Side-chain substitutions in a minibinder against an Apple domain-containing protein

The target is an Apple domain-containing protein from Euteleosteomorpha.

Target sequence: MDLYKTTFLLGTLLSAVSAVVLDEYAKTEGAWILSLVKREYSVGTVLECAIKCNIEPAFTCRSFMYVEKDQECLTIPANGKIESVLRRTSTSLYEKKGKS

Starting binder sequence: DEEIKEDFKEIVRIIRKNAEEMPEYKPYAKELIRLAKRFLKKIAEERPKLPREEFIQDILDKTLAEFQRRLAQ

This is the structural model for those sequences.
């Protein structure tokens, strides 16, 4: 396997893993949920933030917010069914599907 | 003053909603509200420069941090 084919296959596998994990979430661009309870993490990618929400030990994570320019991940126990979704242009909101 | 009252009403609503959804906080909603009121009064005197949503989130963050600190004592 030459370097070109190996790099292409790894990139395809990473994209597939990312798509599988993120398929659990419904994305809303430019959105934020005010929350009393949340955890903050510095992560470089949305995938890493989704993993933080999936494994959150402090509470049942229903959503996360990601601020790409700051590489800031915020996990929260609320979603748009529980709280109002507000506009915030620098932030993407991801809500777990099937959570109430 | 009117602005602060509206901010407080929103903070109270969020605290009550979160406490209802999280049984570990449900018995403490009134204490959380009292703490939030103190932070709101203190920070409003310092004239916050944040958009309303960021200001409200800052109050919520400080309130929970103080509540958790008191529980750890």
């Amino acid at each position: 396997m030459d370097l070109y084919k190996t790099t292409f296959l790894l990139g395809t596998l990473l994209s597939a893993v990312s798509a599988v994990v993120l398929d659990e979430y419904a994305k809303t661009e430019g959105a934020w949920i005010l929350s009393l309870v949340k955890r903050e993490y510095s992560v470089g990618t949305v995938l890493e933030c989704a993993i933080k929400c999936n494994i959150e030990p402090a509470f049942t994570c229903r959503s996360f917010m990601y601020v790409e320019k700051d590489q800031e991940c915020l996990t929260i126990p609320a979603n748009g069914k529980i709280e109002s979704v507000l506009r915030r242009t620098s932030t993407s909101l991801y809500e777990k599907k099937g959570k109430s | 003053d009117e602005e602060i009252k509206e901010d407080f009403k929103e903070i109270v609503r969020i605290i009550r909603k979160n406490a209802e959804e999280m049984p570990e906080y449900k018995p403490y909603a009134k204490e959380l509200i009292r703490l939030a009121k103190r932070f709101l009064k203190k920070i409003a005197e310092e004239r916050p420069k944040l958009p309303r949503e960021e200001f409200i989130q800052d109050i919520l963050d400080k309130t929970l941090a103080e509540f958790q600190r008191r529980l750890a004592q």

All structures and outcomes below come from computational prediction, and none has been tested experimentally.

Round 1 makes E10Q+M22E+L32I+E54H in the starting binder, which is the first reference. Binder M22, in a loop, rests on target V37, and E54 pairs with target R88; E10 and L32 only graze target L34 and L36, respectively. Predicted binding is much weaker, and the variant cannot be placed reliably. A charge beside a valine and the loss of a salt bridge are both plausible costs.

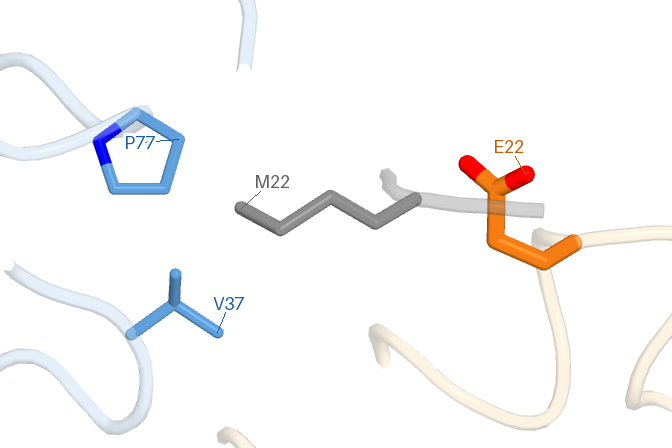
M22E near target V37 and P77, with the variant laid onto the reference pose (old side chain gray, new one orange, target residues blue). These views use one predicted model apiece and draw its polar contacts as dashes; only those that persist from model to model count as bonds in the text.

Round 2 tests Q57S+L60F+D61Q+L64Y, all in helix 3. Q57 lies against target W32, L34 and K38 and hydrogen-bonds to the S35 backbone. L60 contacts target L36, which L64 brushes, and D61 pairs with target K38. The variant comes out far behind in the prediction, with no dependable pose. Polar contacts and packing change together, so the cause is unresolved.

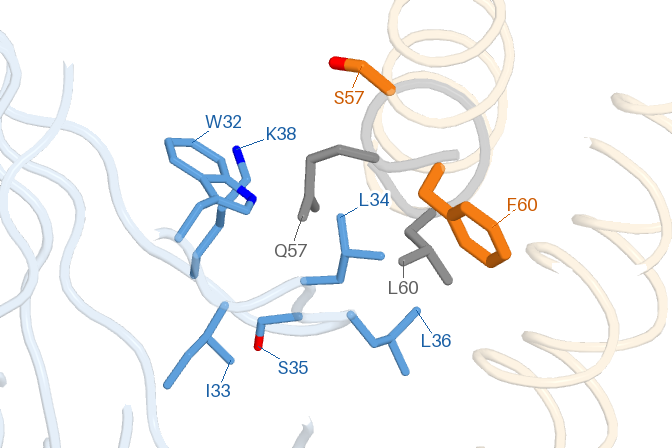
Q57S and L60F, overlaid on the reference pose, with target W32, L34, S35, L36 and K38.

Round 3 introduces F8Y+K17R+E21K+Y25F. In helix 1, F8 makes no lasting target contact, K17 leans on target I82, and E21 just reaches target R62; loop residue Y25 covers target V37. Predicted binding is essentially unchanged, and the reference stays. R17 hydrogen-bonds to the target I82 backbone and pairs with target E83, but binder R13 loses its own salt bridge to E83. K21 touches target I82 and bonds to the S100 backbone while bringing positive charge near R62. These gains and losses may cancel. F25 still covers target V37.

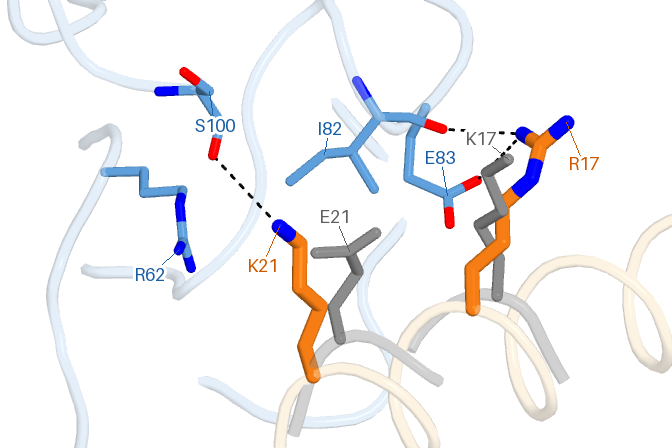
E21K and K17R with target R62, I82, E83 and S100.

Round 4 combines K5R+K17N. K5 has no persistent contact with the target, while K17 sits against target I82. Predicted binding is stronger, and the variant becomes the reference. N17 lies against target I82 and E83, hydrogen-bonding to E83 and to the I82 backbone. R5 still makes no lasting contact, so the short amide is the likelier contributor, although it is not tested alone.

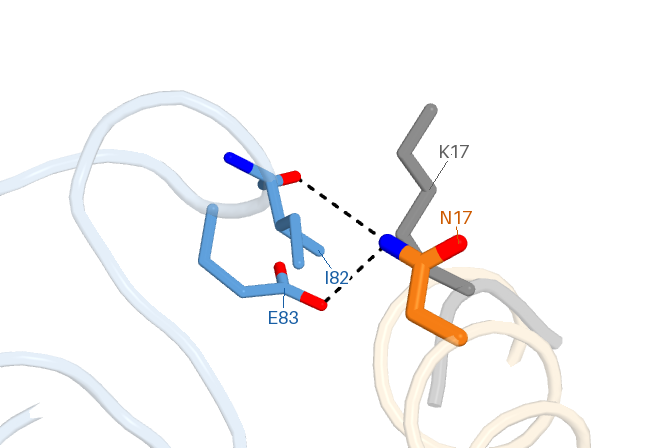
K17N beside target I82 and E83.

Round 5 applies Q57Y+L64I. In the new reference, Q57 contacts target L34 and bonds to the S35 backbone, and L64 rests on target L36. Predicted binding is sharply reduced, and no trustworthy pose emerges. Tyrosine may be too bulky to take over the glutamine's hydrogen bond, and β-branched isoleucine may fit the helix less well than leucine.

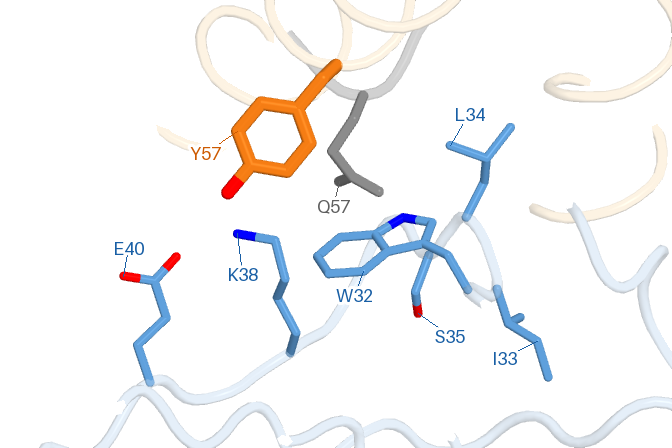
Q57Y, overlaid on the reference pose, with target W32, L34, S35 and K38.

Round 6 makes L32N+L64V. L32, in helix 2, grazes target L36, and L64 contacts it more fully. The variant comes out behind in the prediction. It docks differently, with N32 against target L9 and L13 and hydrogen-bonded to T12, while V64 has no steady partner. Trimming the hydrophobic surface around target L36 may make the original site less attractive.

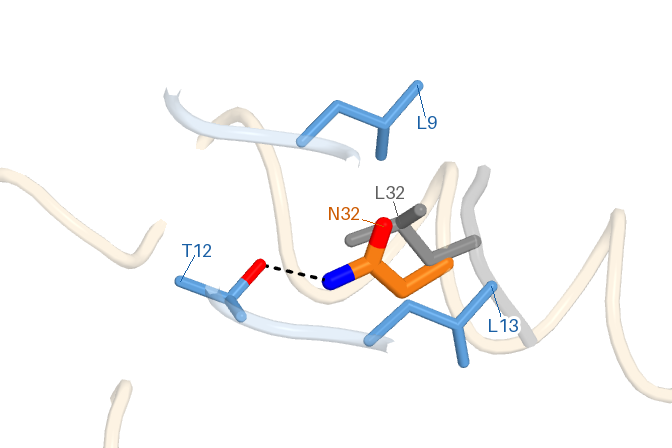
L32N with target L9, T12 and L13, with the old binder laid onto the new pose.

Round 7 tests E21L+E24Q. In the reference, E21 forms a salt bridge with target R62, and loop residue E24 skims target A58. Predicted binding is much stronger, and both substitutions are carried forward. L21 settles against target P77, A78 and I82, while Q24 still only skims A58. Binder M22 now also reaches target P77 and L64 reaches V37, though Q57 leaves L34. Covering this nonpolar patch is probably worth more than the exposed salt bridge it replaces.

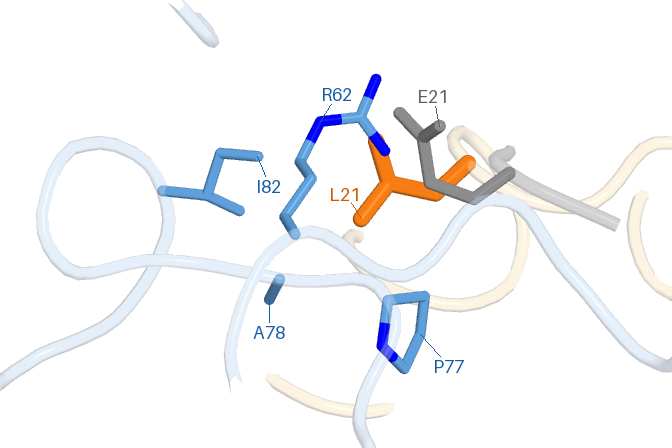
E21L with target R62, P77, A78 and I82.

Round 8 introduces R13I+Y25I+E54Q+Q57H. R13 pairs with target E83, Y25 covers V37, and E54 lightly touches W32 and R88. Q57 contacts target W32 and K38 and bonds to the S35 backbone. Predicted binding is far weaker, without a reliable pose. Losing the charge opposite target E83 is a possible cause, but contacts change in several separate places.

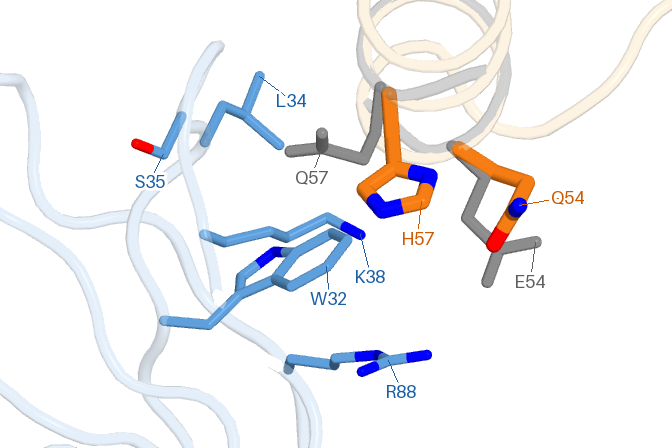
Q57H and E54Q, overlaid on the reference pose, with target W32, L34, S35, K38 and R88.

Round 9 combines R13E+I56L+L60D+L64F. R13 is the partner of target E83, while I56 contacts target L34, L60 contacts L36, and L64 spans L36 and V37. The prediction puts the variant far behind and cannot settle on a pose. In the reference arrangement, E13 would face a like charge and D60 would press a carboxylate against a leucine, either of which could be costly.

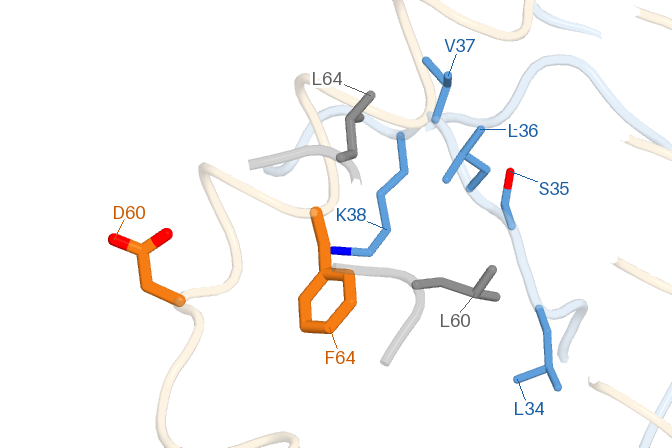
L64F and L60D, overlaid on the reference pose, with target L34 through K38.

Round 10 makes A29L+D61N. A29, in helix 2, has no regular target contact, and D61 forms a salt bridge with target K38. Predicted binding stays about level, and neither substitution is kept. L29 gains no contact, while N61 hydrogen-bonds to target K38. Binder E54 engages target W32 and R88, and Q57 slips off K38. A neutral polar partner for this lysine appears adequate here.

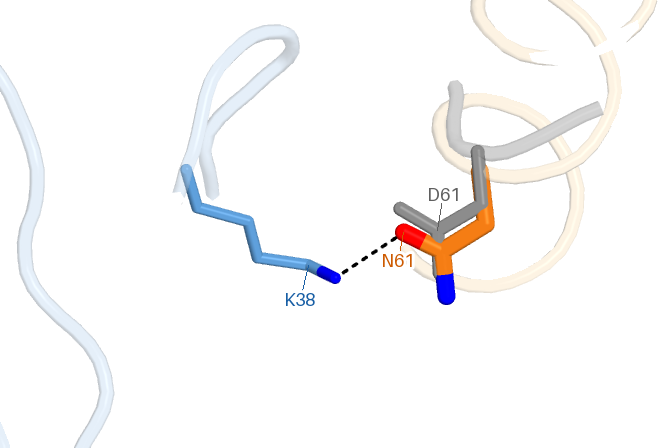
D61N beside target K38.

Round 11 applies L40F+L64H. L40, in helix 2, does not steadily touch the target, and L64 lies across target L36 and V37. The variant comes out roughly even in the prediction, so the reference stands. F40 adds no contact, but H64 keeps the leucine's packing and bonds to the target L36 backbone. Binder L32 and T63 also close on target L36, and Q57 trades K38 for L34. Histidine seems able to stand in for leucine here.

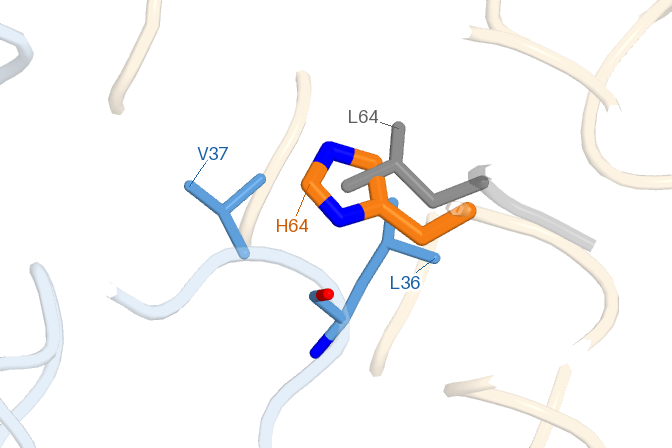
L64H with target L36 and V37.

Round 12 tests L60F+L64I. Both leucines contact target L36, and L64 also reaches V37. Predicted binding is greatly reduced. The pose shifts, neither new side chain holds a target contact, and binder I14 leaves target S35. Both replacements are hydrophobic, which suggests that shape matters around target L36 as well as nonpolar character.

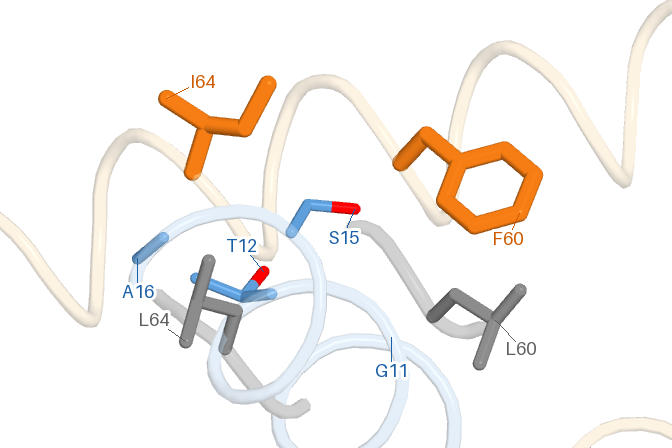
L60F and L64I with target G11, T12, S15 and A16, with the old binder laid onto the new pose.

Round 13 introduces R13F+I15K in helix 1, where R13 pairs with target E83 and I15 rests on target L36. The variant falls far behind in the prediction and has no credible pose. The pair removes a salt bridge and puts charge on the surface that receives target L36, and either change might explain the loss.

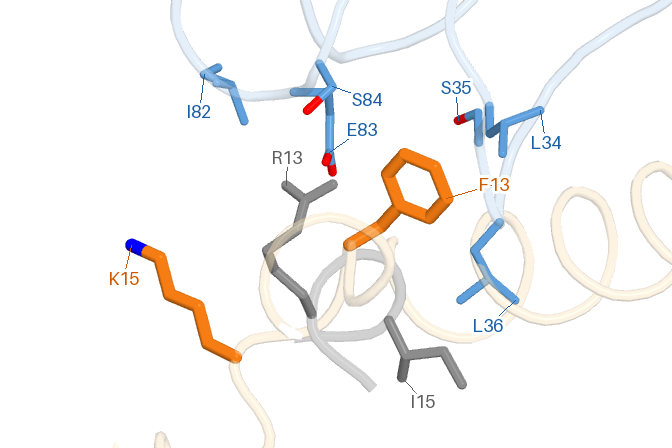
I15K and R13F, overlaid on the reference pose, with target L34 through L36 and I82 through S84.

Round 14 makes R13V+E54I. R13 bridges to target E83, whereas E54 only brushes target W32 and R88. Predicted binding is much weaker, with the placement left uncertain. Since E54 makes so little contact, the missing positive charge at position 13 is the likelier cause, though a cost at position 54 cannot be excluded.

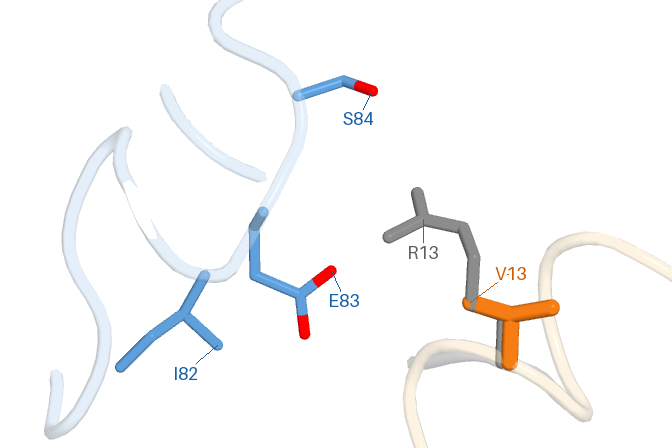
R13V, overlaid on the reference pose, with target I82, E83 and S84.

Round 15 combines R13K+M22V+Q57E+L64H. R13 pairs with target E83, M22 contacts target V37, F59 and P77, and L64 covers L36 and V37. Q57 touches target W32 and K38 and bonds to the S35 backbone. Predicted binding is improved, and this variant becomes the reference. K13 preserves the salt bridge, V22 keeps the methionine's partners, and H64 stays on target L36. E57 hydrogen-bonds to target W32, lies against L34 and pairs with R88. Elsewhere, binder N18 gains target V37 and L32 gains L36, while E10 comes near the like-charged target E83. The new bonds of E57 are a plausible source of the gain, but no variant isolates them.

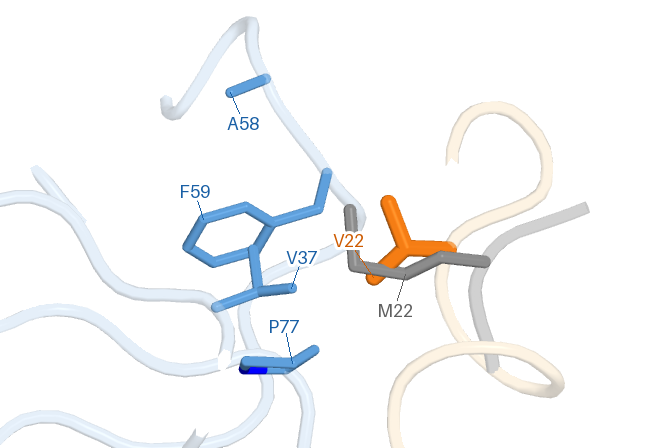
M22V with target V37, A58, F59 and P77.

Round 16 applies L21I+L60A. L21 covers target P77, A78 and I82, and L60 contacts target L36. The variant comes out far behind in the prediction. I21 keeps its patch and adds target R62, whereas A60 scarcely reaches target L36 and binder T63 loses it. Binder I14 and H64 make new contacts with target L36, and E57 pairs with K38, evidently without compensating. The gap left by alanine is the more likely cause.

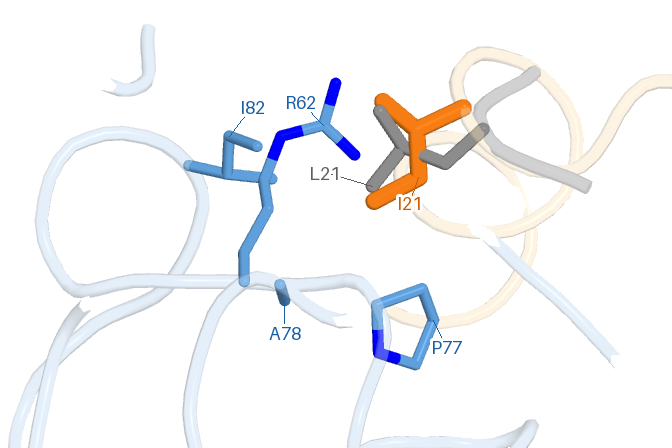
L21I with target R62, P77, A78 and I82.

Round 17 tests V22L+E53W. V22 sits against target V37, F59 and P77, and E53, in helix 3, lightly touches target L34 and L86. Predicted binding is much reduced, and no pose is well supported. The contacts do not explain this. Methionine also fits at position 22, so size alone is a poor argument against leucine; its shape or the bulky tryptophan may be responsible.

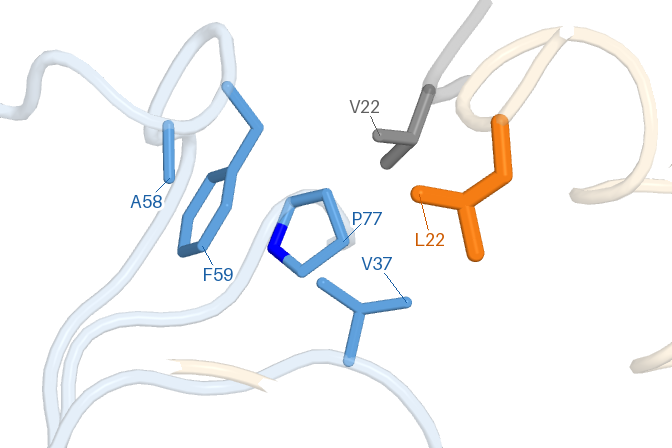
V22L, overlaid on the reference pose, with target V37, A58, F59 and P77.

The best design is the reference from round 15, which carries K5R+R13K+K17N+E21L+M22V+E24Q+Q57E+L64H. Its interface is modelled with confidence, and its predicted binding is much stronger than that of the starting binder.

Final binder sequence: DEEIREDFKEIVKIIRNNAELVPQYKPYAKELIRLAKRFLKKIAEERPKLPREEFIEDILDKTHAEFQRRLAQ

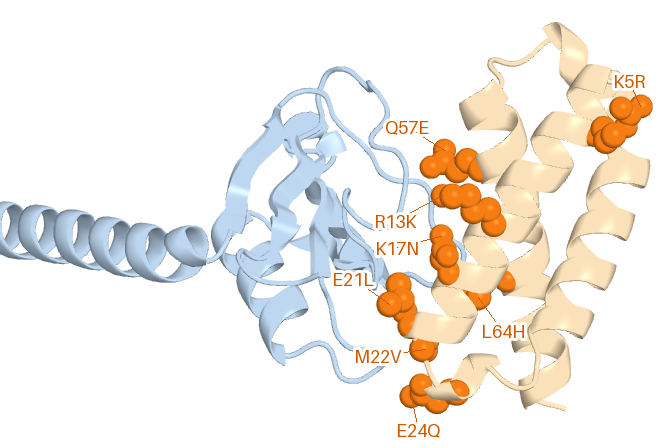
The whole final complex, with the target pale blue, the binder pale orange and side chains that differ from the start shown as orange spheres.

The predictions favor a close, largely nonpolar fit around the target loop from L34 to V37. Binder I14 and I56 meet target L34, while I15, L32, L60, T63 and H64 surround target L36, and N18 hydrogen-bonds along the loop. Leucine is preferred at position 60, and leucine or histidine at 64. Target V37 is covered by an aromatic residue at binder position 25 and valine or methionine at 22. The largest predicted gain comes with L21 on target P77, A78 and I82, introduced alongside Q24, which bonds to the target A58 backbone in the final model.

Around this core, the predictions favor arginine or lysine at binder position 13 and asparagine at 17 for target E83, glutamate or glutamine at 57 near target W32 and R88, and aspartate or asparagine at 61 for target K38. They disfavor variants that remove the positive charge at 13, put charge at 15, 22 or 60, shrink or enlarge L60, or place a β-branched residue, phenylalanine or tyrosine at 64. Because every round changes more than one residue, these preferences are inferred from combinations.